# Mutations at the interface between a minibinder and a Sphingobacterium protein

The target is a transporter-associated domain-containing protein from Sphingobacterium sp. dk4302, possibly a single domain of it: MYFDDVQIRQREDGSYVIDGSYQLDDFIELFKINLTEDDEDEIGNLTTVAGLVFLLLDHIPEEGEQVVYKNLEFEVLDMDGHRIDKLIVNVQNESSDETANID

The starting design is a helical minibinder of 64 residues: QTAEEELQELLEEIEESGDDEAREWIEAAMANFFDAIEEKSEEQREKIYALILKLLRRYLRRKQ

Predicted complex (target, then binder):
């Protein structure tokens, strides 16, 4: 994937702005999400990232709401009626170690 | 009985009770699970209806 895709764009801080309609299978592959068989049974019939996020939140979201799935944090950026229109995705598996900071 | 049929029965109960919050939740679930982009097979639709039914029952239990 190269930047400036209509449905996904990476921001300067490393987070992604993603259309809720982004295909879930493509999203899983892009972010290398590891799914168990149980995960596949639960989410494998969902089509879009919006569907995944709605499932995880389990209520009608408000803009700014956040939920974590695996190593990813989702934030609802924009709603169109009851549909999740845009999301922010942050990858949380980045190292925050300060091991080079020796006293 | 299919998940679609069970969901329809529960929807009828929700409509009769006037539970507007539950109705809005279902509309949101439909909007986010059945994206307008593509038609789904009967098997795929049934699995989504089963998911919606499971989540709706969980939602209704919380309201008790």
């Amino acid at each position: 994937m190269y930047f400036d895709d209509v449905q996904i764009r990476q921001r300067e801080d490393g987070s992604y702005v993603i259309d809720g309609s982004y295909q879930l299978d493509d999203f899983i592959e892009l972010f290398k999400i590891n799914l168990t068989e149980d995960d596949e049974d639960e989410i494998g019939n969902l089509t879009t990232v919006a569907g995944l996020v709605f499932l995880l939140l389990d209520h009608i979201p408000e803009e700014g709401e956040q939920v974590v799935y695996k190593n990813l944090e989702f934030e609802v950026l924009d709603m169109d009626g009851h549909r999740i229109d845009k999301l922010i995705v942050n990858v949380q598996n980045e190292s925050s170690d300060e091991t080079a900071n020796i006293d | 009985q299919t998940a679609e049929e069970e969901l329809q029965e529960l929807l009828e109960e929700i409509e009769e009770s006037g539970d507007d919050e539950a109705r809005e939740w279902i509309e949101a679930a439909m909007a986010n699970f059945f994206d307008a982009i593509e038609e789904k097979s009967e098997e795929q639709r049934e699995k989504i209806y089963a998911l919606i039914l499971k989540l709706l029952r969980r939602y209704l239990r919380r309201k008790q």

The site on the target comprises the helical residues A50, G51, F54 and L55, the strand residues R83 and I84, and loop residues including N45 to T48, D58 to I60, and H82. In the starting design, binder helix 2 lies across target F54 and reaches H82 and R83. The loop that follows it meets target T47 and T48, while helix 3 runs past target N45, L46, L55 and D58.

All structures and binding outcomes here are computed predictions, with no experimental measurement behind them. Each candidate is made from the running best and compared with it. Mutations always refer to the binder.

## Helix 2 and its neighbors

The first candidate combines A31->I, F33->N, K40->F and K47->F, and is predicted to weaken binding. In helix 2, binder F33 packs against target L46, G51 and F54, whereas N33 keeps none of this and instead makes a backbone hydrogen bond to target T47. In the loop, F40 gives up the lysine's hydrogen bond to T47 and finds no lasting contact. Binder I31 and F47 retain their predecessors' partners, target R83 and N45 respectively, and binder N32 gains a backbone hydrogen bond to target T48. Placing a polar side chain beside a hydrophobic patch is a plausible cost, as is the loss at position 40, but the four effects cannot be separated.

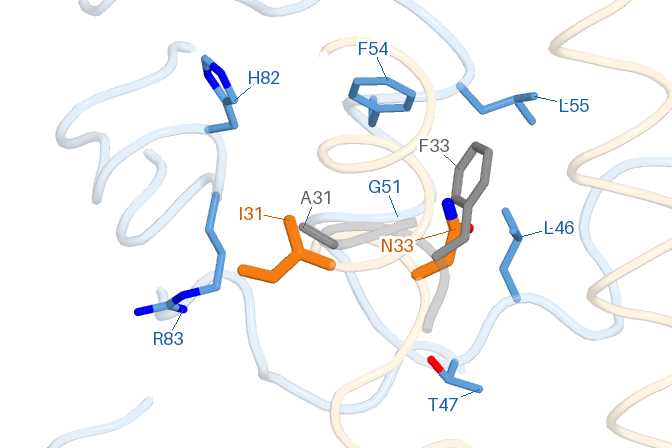
Binder F33->N and A31->I near target L46, T47, F54 and R83, with old side chains in gray, new ones in orange and target residues in blue. Throughout, dashed lines are the polar contacts of just the one model drawn; only those that persist from model to model count as bonds in the text.

With N32->I alone, predicted affinity decreases. Binder N32, in helix 2, packs on target F54 and R83 and hydrogen bonds to the backbone of target H82 and I84. Isoleucine packs on target A50 and F54, but its side chain cannot form hydrogen bonds. A new bond from binder W25 to the backbone of target D58 does not make up the difference. The asparagine amide probably matters because it satisfies backbone polar groups that a hydrocarbon would cover and leave unpaired.

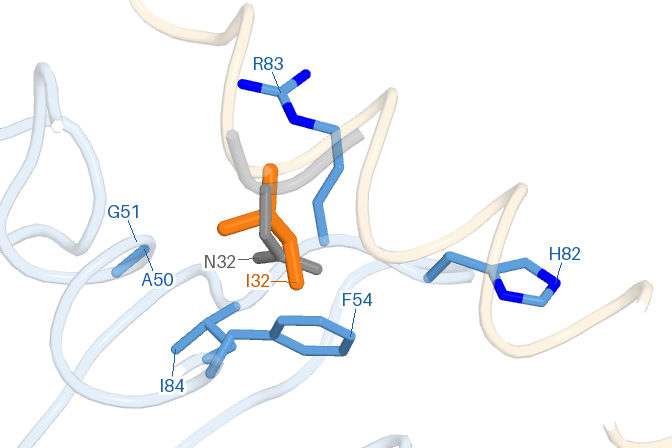
Binder N32->I with target A50, F54, H82, R83 and I84.

The mutation A28->L is predicted to diminish binding sharply. Binder A28, one helical turn before N32, sets its methyl group against target F54, I60 and H82. The leucine variant yields no reliable model of the complex, so its contacts cannot be described. A likely reading is that this space suits a very small side chain, and that a bulkier one keeps the helix from seating properly.

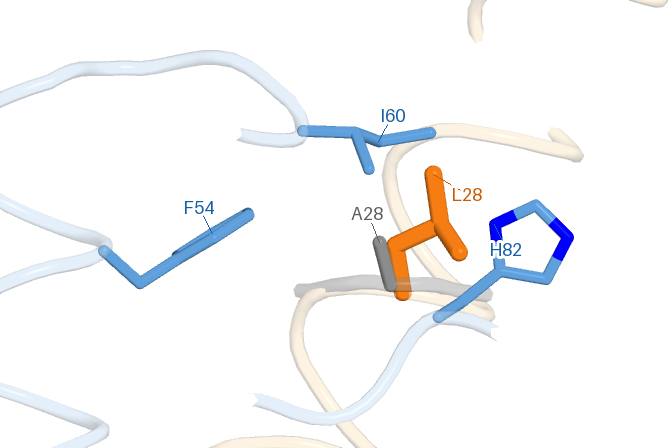
Binder A28->L with target F54, I60 and H82.

For E24->N, predicted binding is essentially unchanged. Both glutamate and asparagine at this helix 2 position only graze target I60 and H82, so the loss of charge seems to matter little. The model adds a hydrogen bond between the backbones of binder N32 and target G51, without evident benefit. The starting design remains the running best.

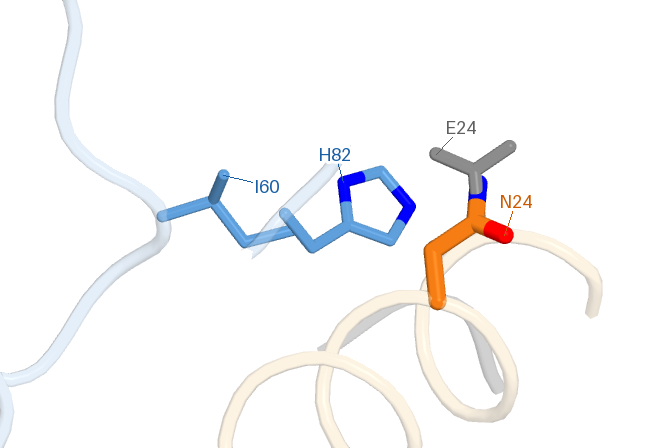
Binder E24->N beside target I60 and H82.

## Helix 3 and the surface around target F54

The next candidate, I48->L, is predicted to strengthen binding. Binder I48, in helix 3, makes only glancing contact with target N45, while L48 packs against it. Leucine has the same volume as isoleucine but branches farther from the backbone, which may give it a better reach toward the target loop and generally suits a helix. A salt bridge also appears elsewhere, between binder D35 and target R83, and may contribute. L48 enters the running best.

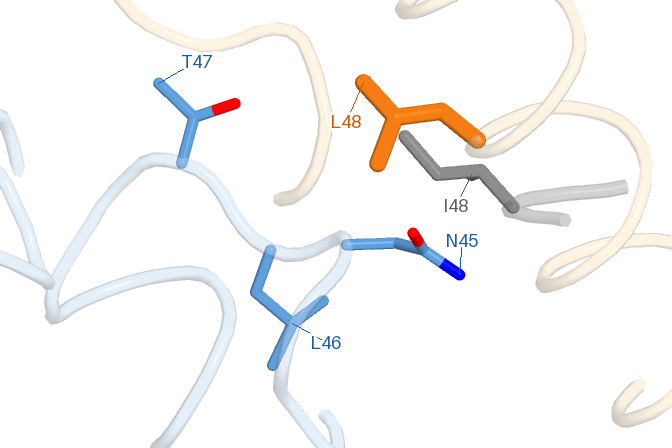
Binder I48->L with target N45, L46 and T47.

Predicted affinity increases with L55->M. Binder L55, farther along helix 3, packs only on target L55. Methionine keeps that contact and extends to target F54 and D58, suggesting that its longer, flexible side chain fits this largely nonpolar surface more fully. Elsewhere, binder L51 gains packing on target L55, and binder A28 loses its packing on target I60 in this model. M55 is carried forward.

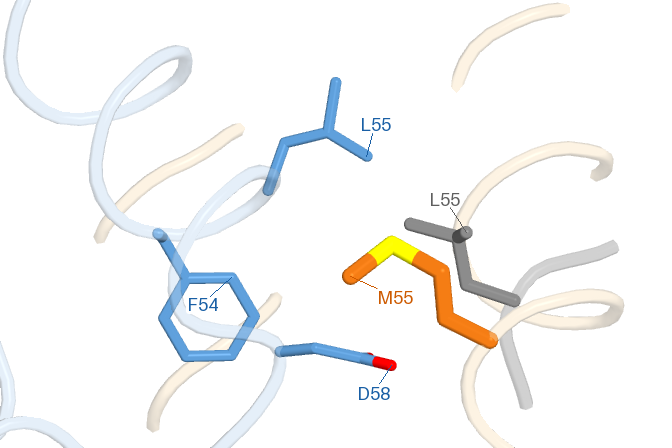
Binder L55->M with target F54, L55 and D58.

The mutation W25->F is predicted to boost binding. Binder W25, in helix 2, packs on target F54 and H59. Phenylalanine preserves both contacts and adds target D58, which binder M55 ceases to pack against. The smaller ring may settle more easily along this loop while still offering an aromatic face, although so modest a change in contacts does not fully explain the gain. F25 joins L48 and M55 in the running best.

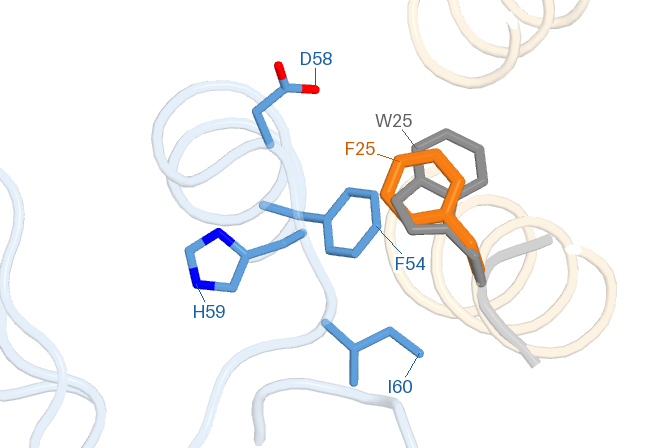
Binder W25->F with target F54, D58, H59 and I60.

## The binder loop and the flanking helices

With K40->R, predicted binding stays about the same. In the running best, the binder's loop residue K40 only brushes target T47, and arginine forms a hydrogen bond to it. Such a bond at an exposed edge competes with water and restrains a flexible side chain, which could explain the lack of net gain. Lysine is retained.

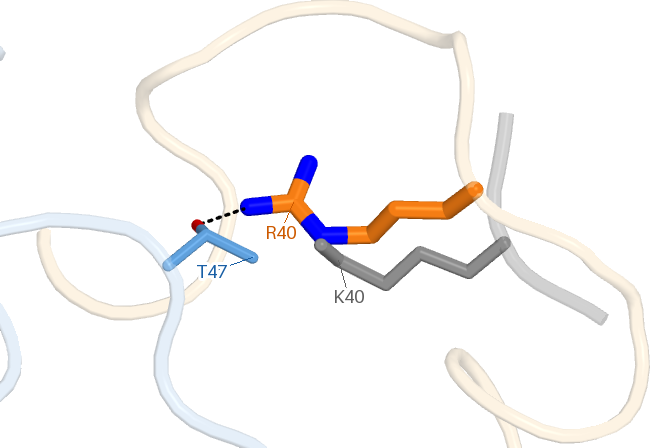
Binder K40->R beside target T47.

A candidate carrying E21->D, F33->I, A36->G and I37->A is predicted to strengthen binding. Binder F33 here packs on target L46, G51, F54 and L55, whereas I33 packs on L46 alone, and binder L51 gains packing on that same leucine. Position 21, in helix 2, has no persistent target contact before or after. In the loop, G36 grazes target T47 much as alanine does, and A37 comes into light contact with it.

The contacts do not account for the improvement, since position 33 loses partners. Smaller side chains might let the loop and helices settle differently, but no single mutation can be credited. The result does show that an aromatic ring at position 33 is dispensable in this combination. Unlike the earlier asparagine, isoleucine keeps a hydrophobic contact with target L46. All four mutations pass into the running best.

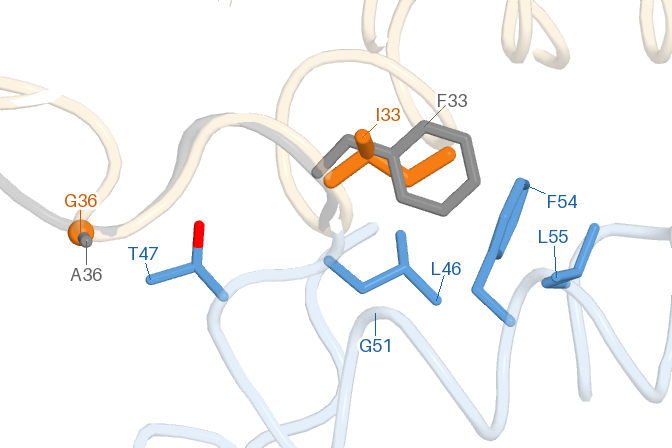
Binder F33->I and A36->G with target L46, T47, G51, F54 and L55.

For the combination of A28->M, A31->L, L48->D and R58->L, predicted affinity decreases steeply. In helix 2, M28 keeps the alanine's contacts with target F54, I60 and H82 and adds P61, while position 31 moves from grazing target R83 to packing on H82. In helix 3, D48 replaces the leucine's packing on target N45 and L46 with a faint contact to N45. Binder L58 loses the arginine's salt bridge to target D58 and no longer holds any contact.

Elsewhere, binder K40 loses a hydrogen bond to the backbone of target N45 and binder Q44 gains one. Binder N32 adds packing on target I84 and a backbone bond to target G51. Crowding at position 28 would agree with the A28->L result, but the lost packing and salt bridge are equally credible causes. None of these mutations is kept.

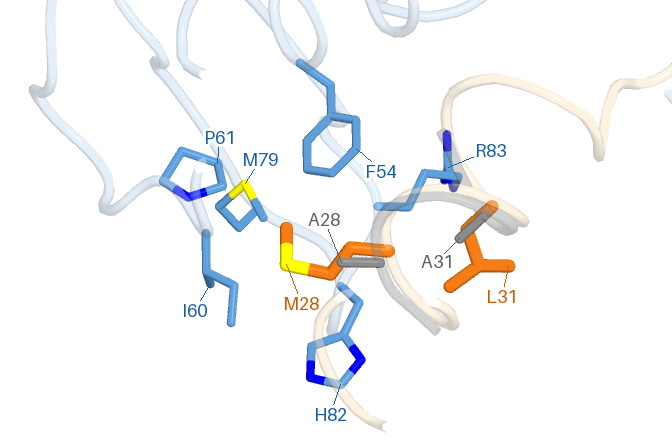
Binder A28->M and A31->L with target F54, I60, P61, H82 and R83.

## The surfaces at target H82 and L55

The mutation E27->H leaves predicted binding about where it is. Binder E27, in helix 2, lies at the fringe of the interface and just reaches target H82. Histidine makes no lasting contact, so little appears to be gained or lost.

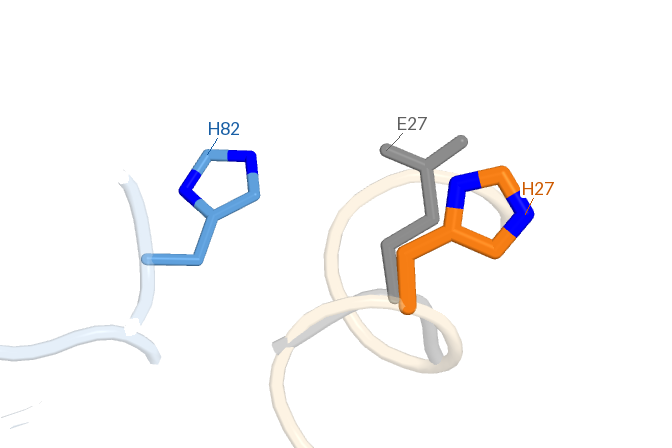
Binder E27->H near target H82.

Predicted affinity also holds roughly level with E24->M. In the running best, binder E24 packs on target H82, and methionine does the same. Together with E24->N, this suggests that the position accepts charged, polar and nonpolar side chains about equally.

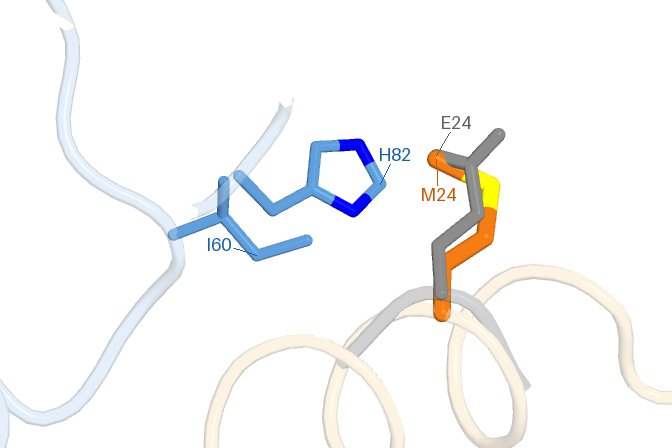
Binder E24->M beside target I60 and H82.

For E27->V, predicted binding is effectively unchanged. Valine, like glutamate, skims target H82, and apparently buries too little surface for its hydrophobicity to help.

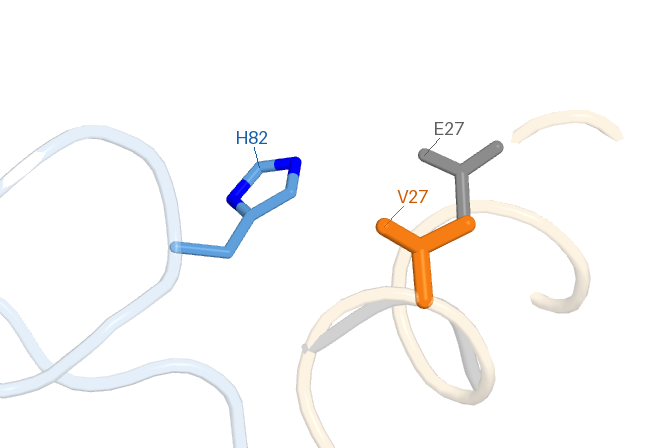
Binder E27->V near target H82.

The candidate M55->Q is predicted to weaken binding. Glutamine keeps the methionine's packing on target F54 and L55, and adds hydrogen bonds to target D58 and the backbone of target L55. The backbone bond between binder N32 and target G51 also appears. The richer set of contacts is thus no guide to the outcome. Removing water from an amide to set it against a nonpolar surface probably costs more than the new bonds return. Methionine stays.

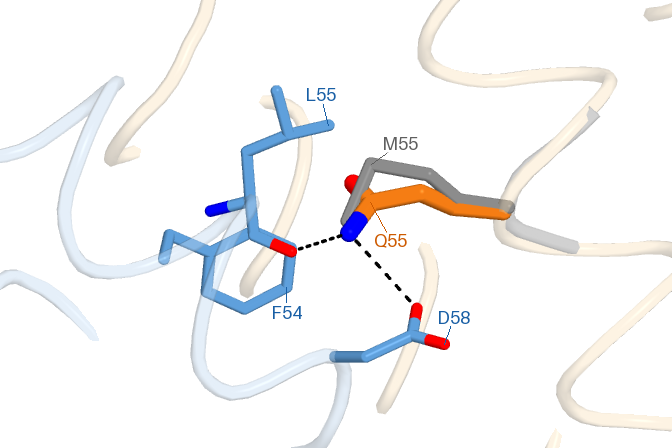
Binder M55->Q with target F54, L55 and D58.

With E27->Q, predicted affinity shows no appreciable change. The neutral amide loses the glutamate's slight contact with target H82. Like histidine and valine, it suggests that position 27 contributes little, and E27 remains.

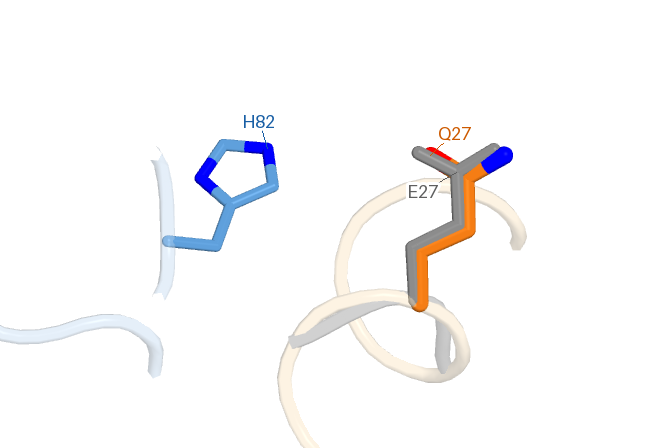
Binder E27->Q near target H82.

For M55->E, predicted binding is reduced. Glutamate still packs on target L55, but loses F54 and brings a negative charge close to target D58. Elsewhere, binder A31 gains packing on target R83, binder N32 bonds to the backbone of target G51, and binder K40 loses its bond to the backbone of target N45. Charge repulsion may add to the penalty, but neutral glutamine also lowers predicted affinity, so the shared cause is more likely polarity at a position that favors a hydrophobic side chain.

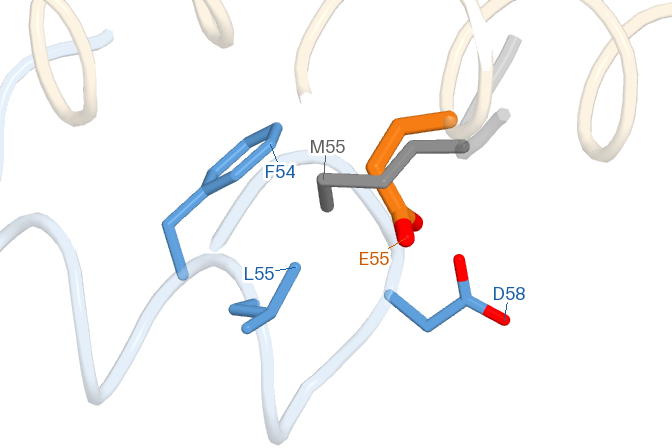
Binder M55->E with target F54, L55 and D58.

## The resulting interface

The best design overall carries E21->D, W25->F, F33->I, A36->G, I37->A, I48->L and L55->M. Its predicted binding is greatly improved over the start, and its interface is modelled with confidence.

Its sequence is: QTAEEELQELLEEIEESGDDDAREFIEAAMANIFDGAEEKSEEQREKLYALILKMLRRYLRRKQ

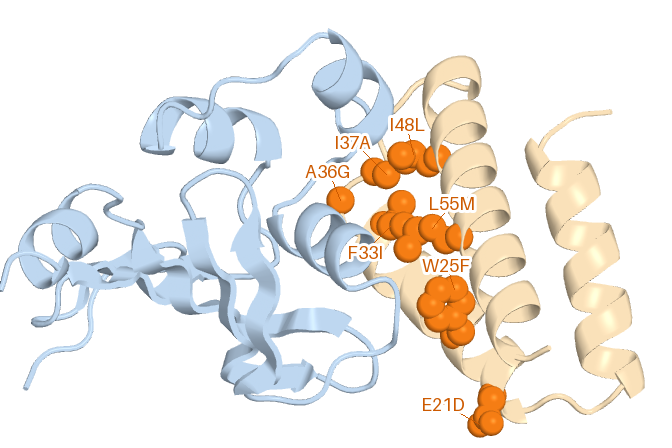
The whole final complex, with the target in pale blue, the binder in pale orange and side chains that differ from the start as orange spheres.

The predictions favor a binder that surrounds target F54 with closely fitting side chains, here F25, A28, A29, N32 and M55. Phenylalanine is preferred to tryptophan at binder position 25, and alanine suits the tight space at 28. Asparagine at 32 supplies hydrogen bonds to the backbone of target H82 and I84. Position 55 does best with a long, flexible hydrophobic side chain reaching target F54 and L55.

Target N45 and L46 form a second contact area, where leucine is favored over isoleucine at binder position 48, and binder I33 and L51 cover L46. Binder K40 and K47 also meet this loop, and binder R58 and R62 form salt bridges with target D58. These charged contacts seem worth keeping, although none is removed in isolation. Binder positions 24 and 27 tolerate every substitution tried and offer no predicted gain.

The models argue against bulk at binder position 28, a hydrophobic replacement for N32, and polar or acidic side chains at 55. Less certainly, because the evidence comes from combined mutations, they also disfavor a polar residue at 33, an acid at 48 and loss of the arginine at 58.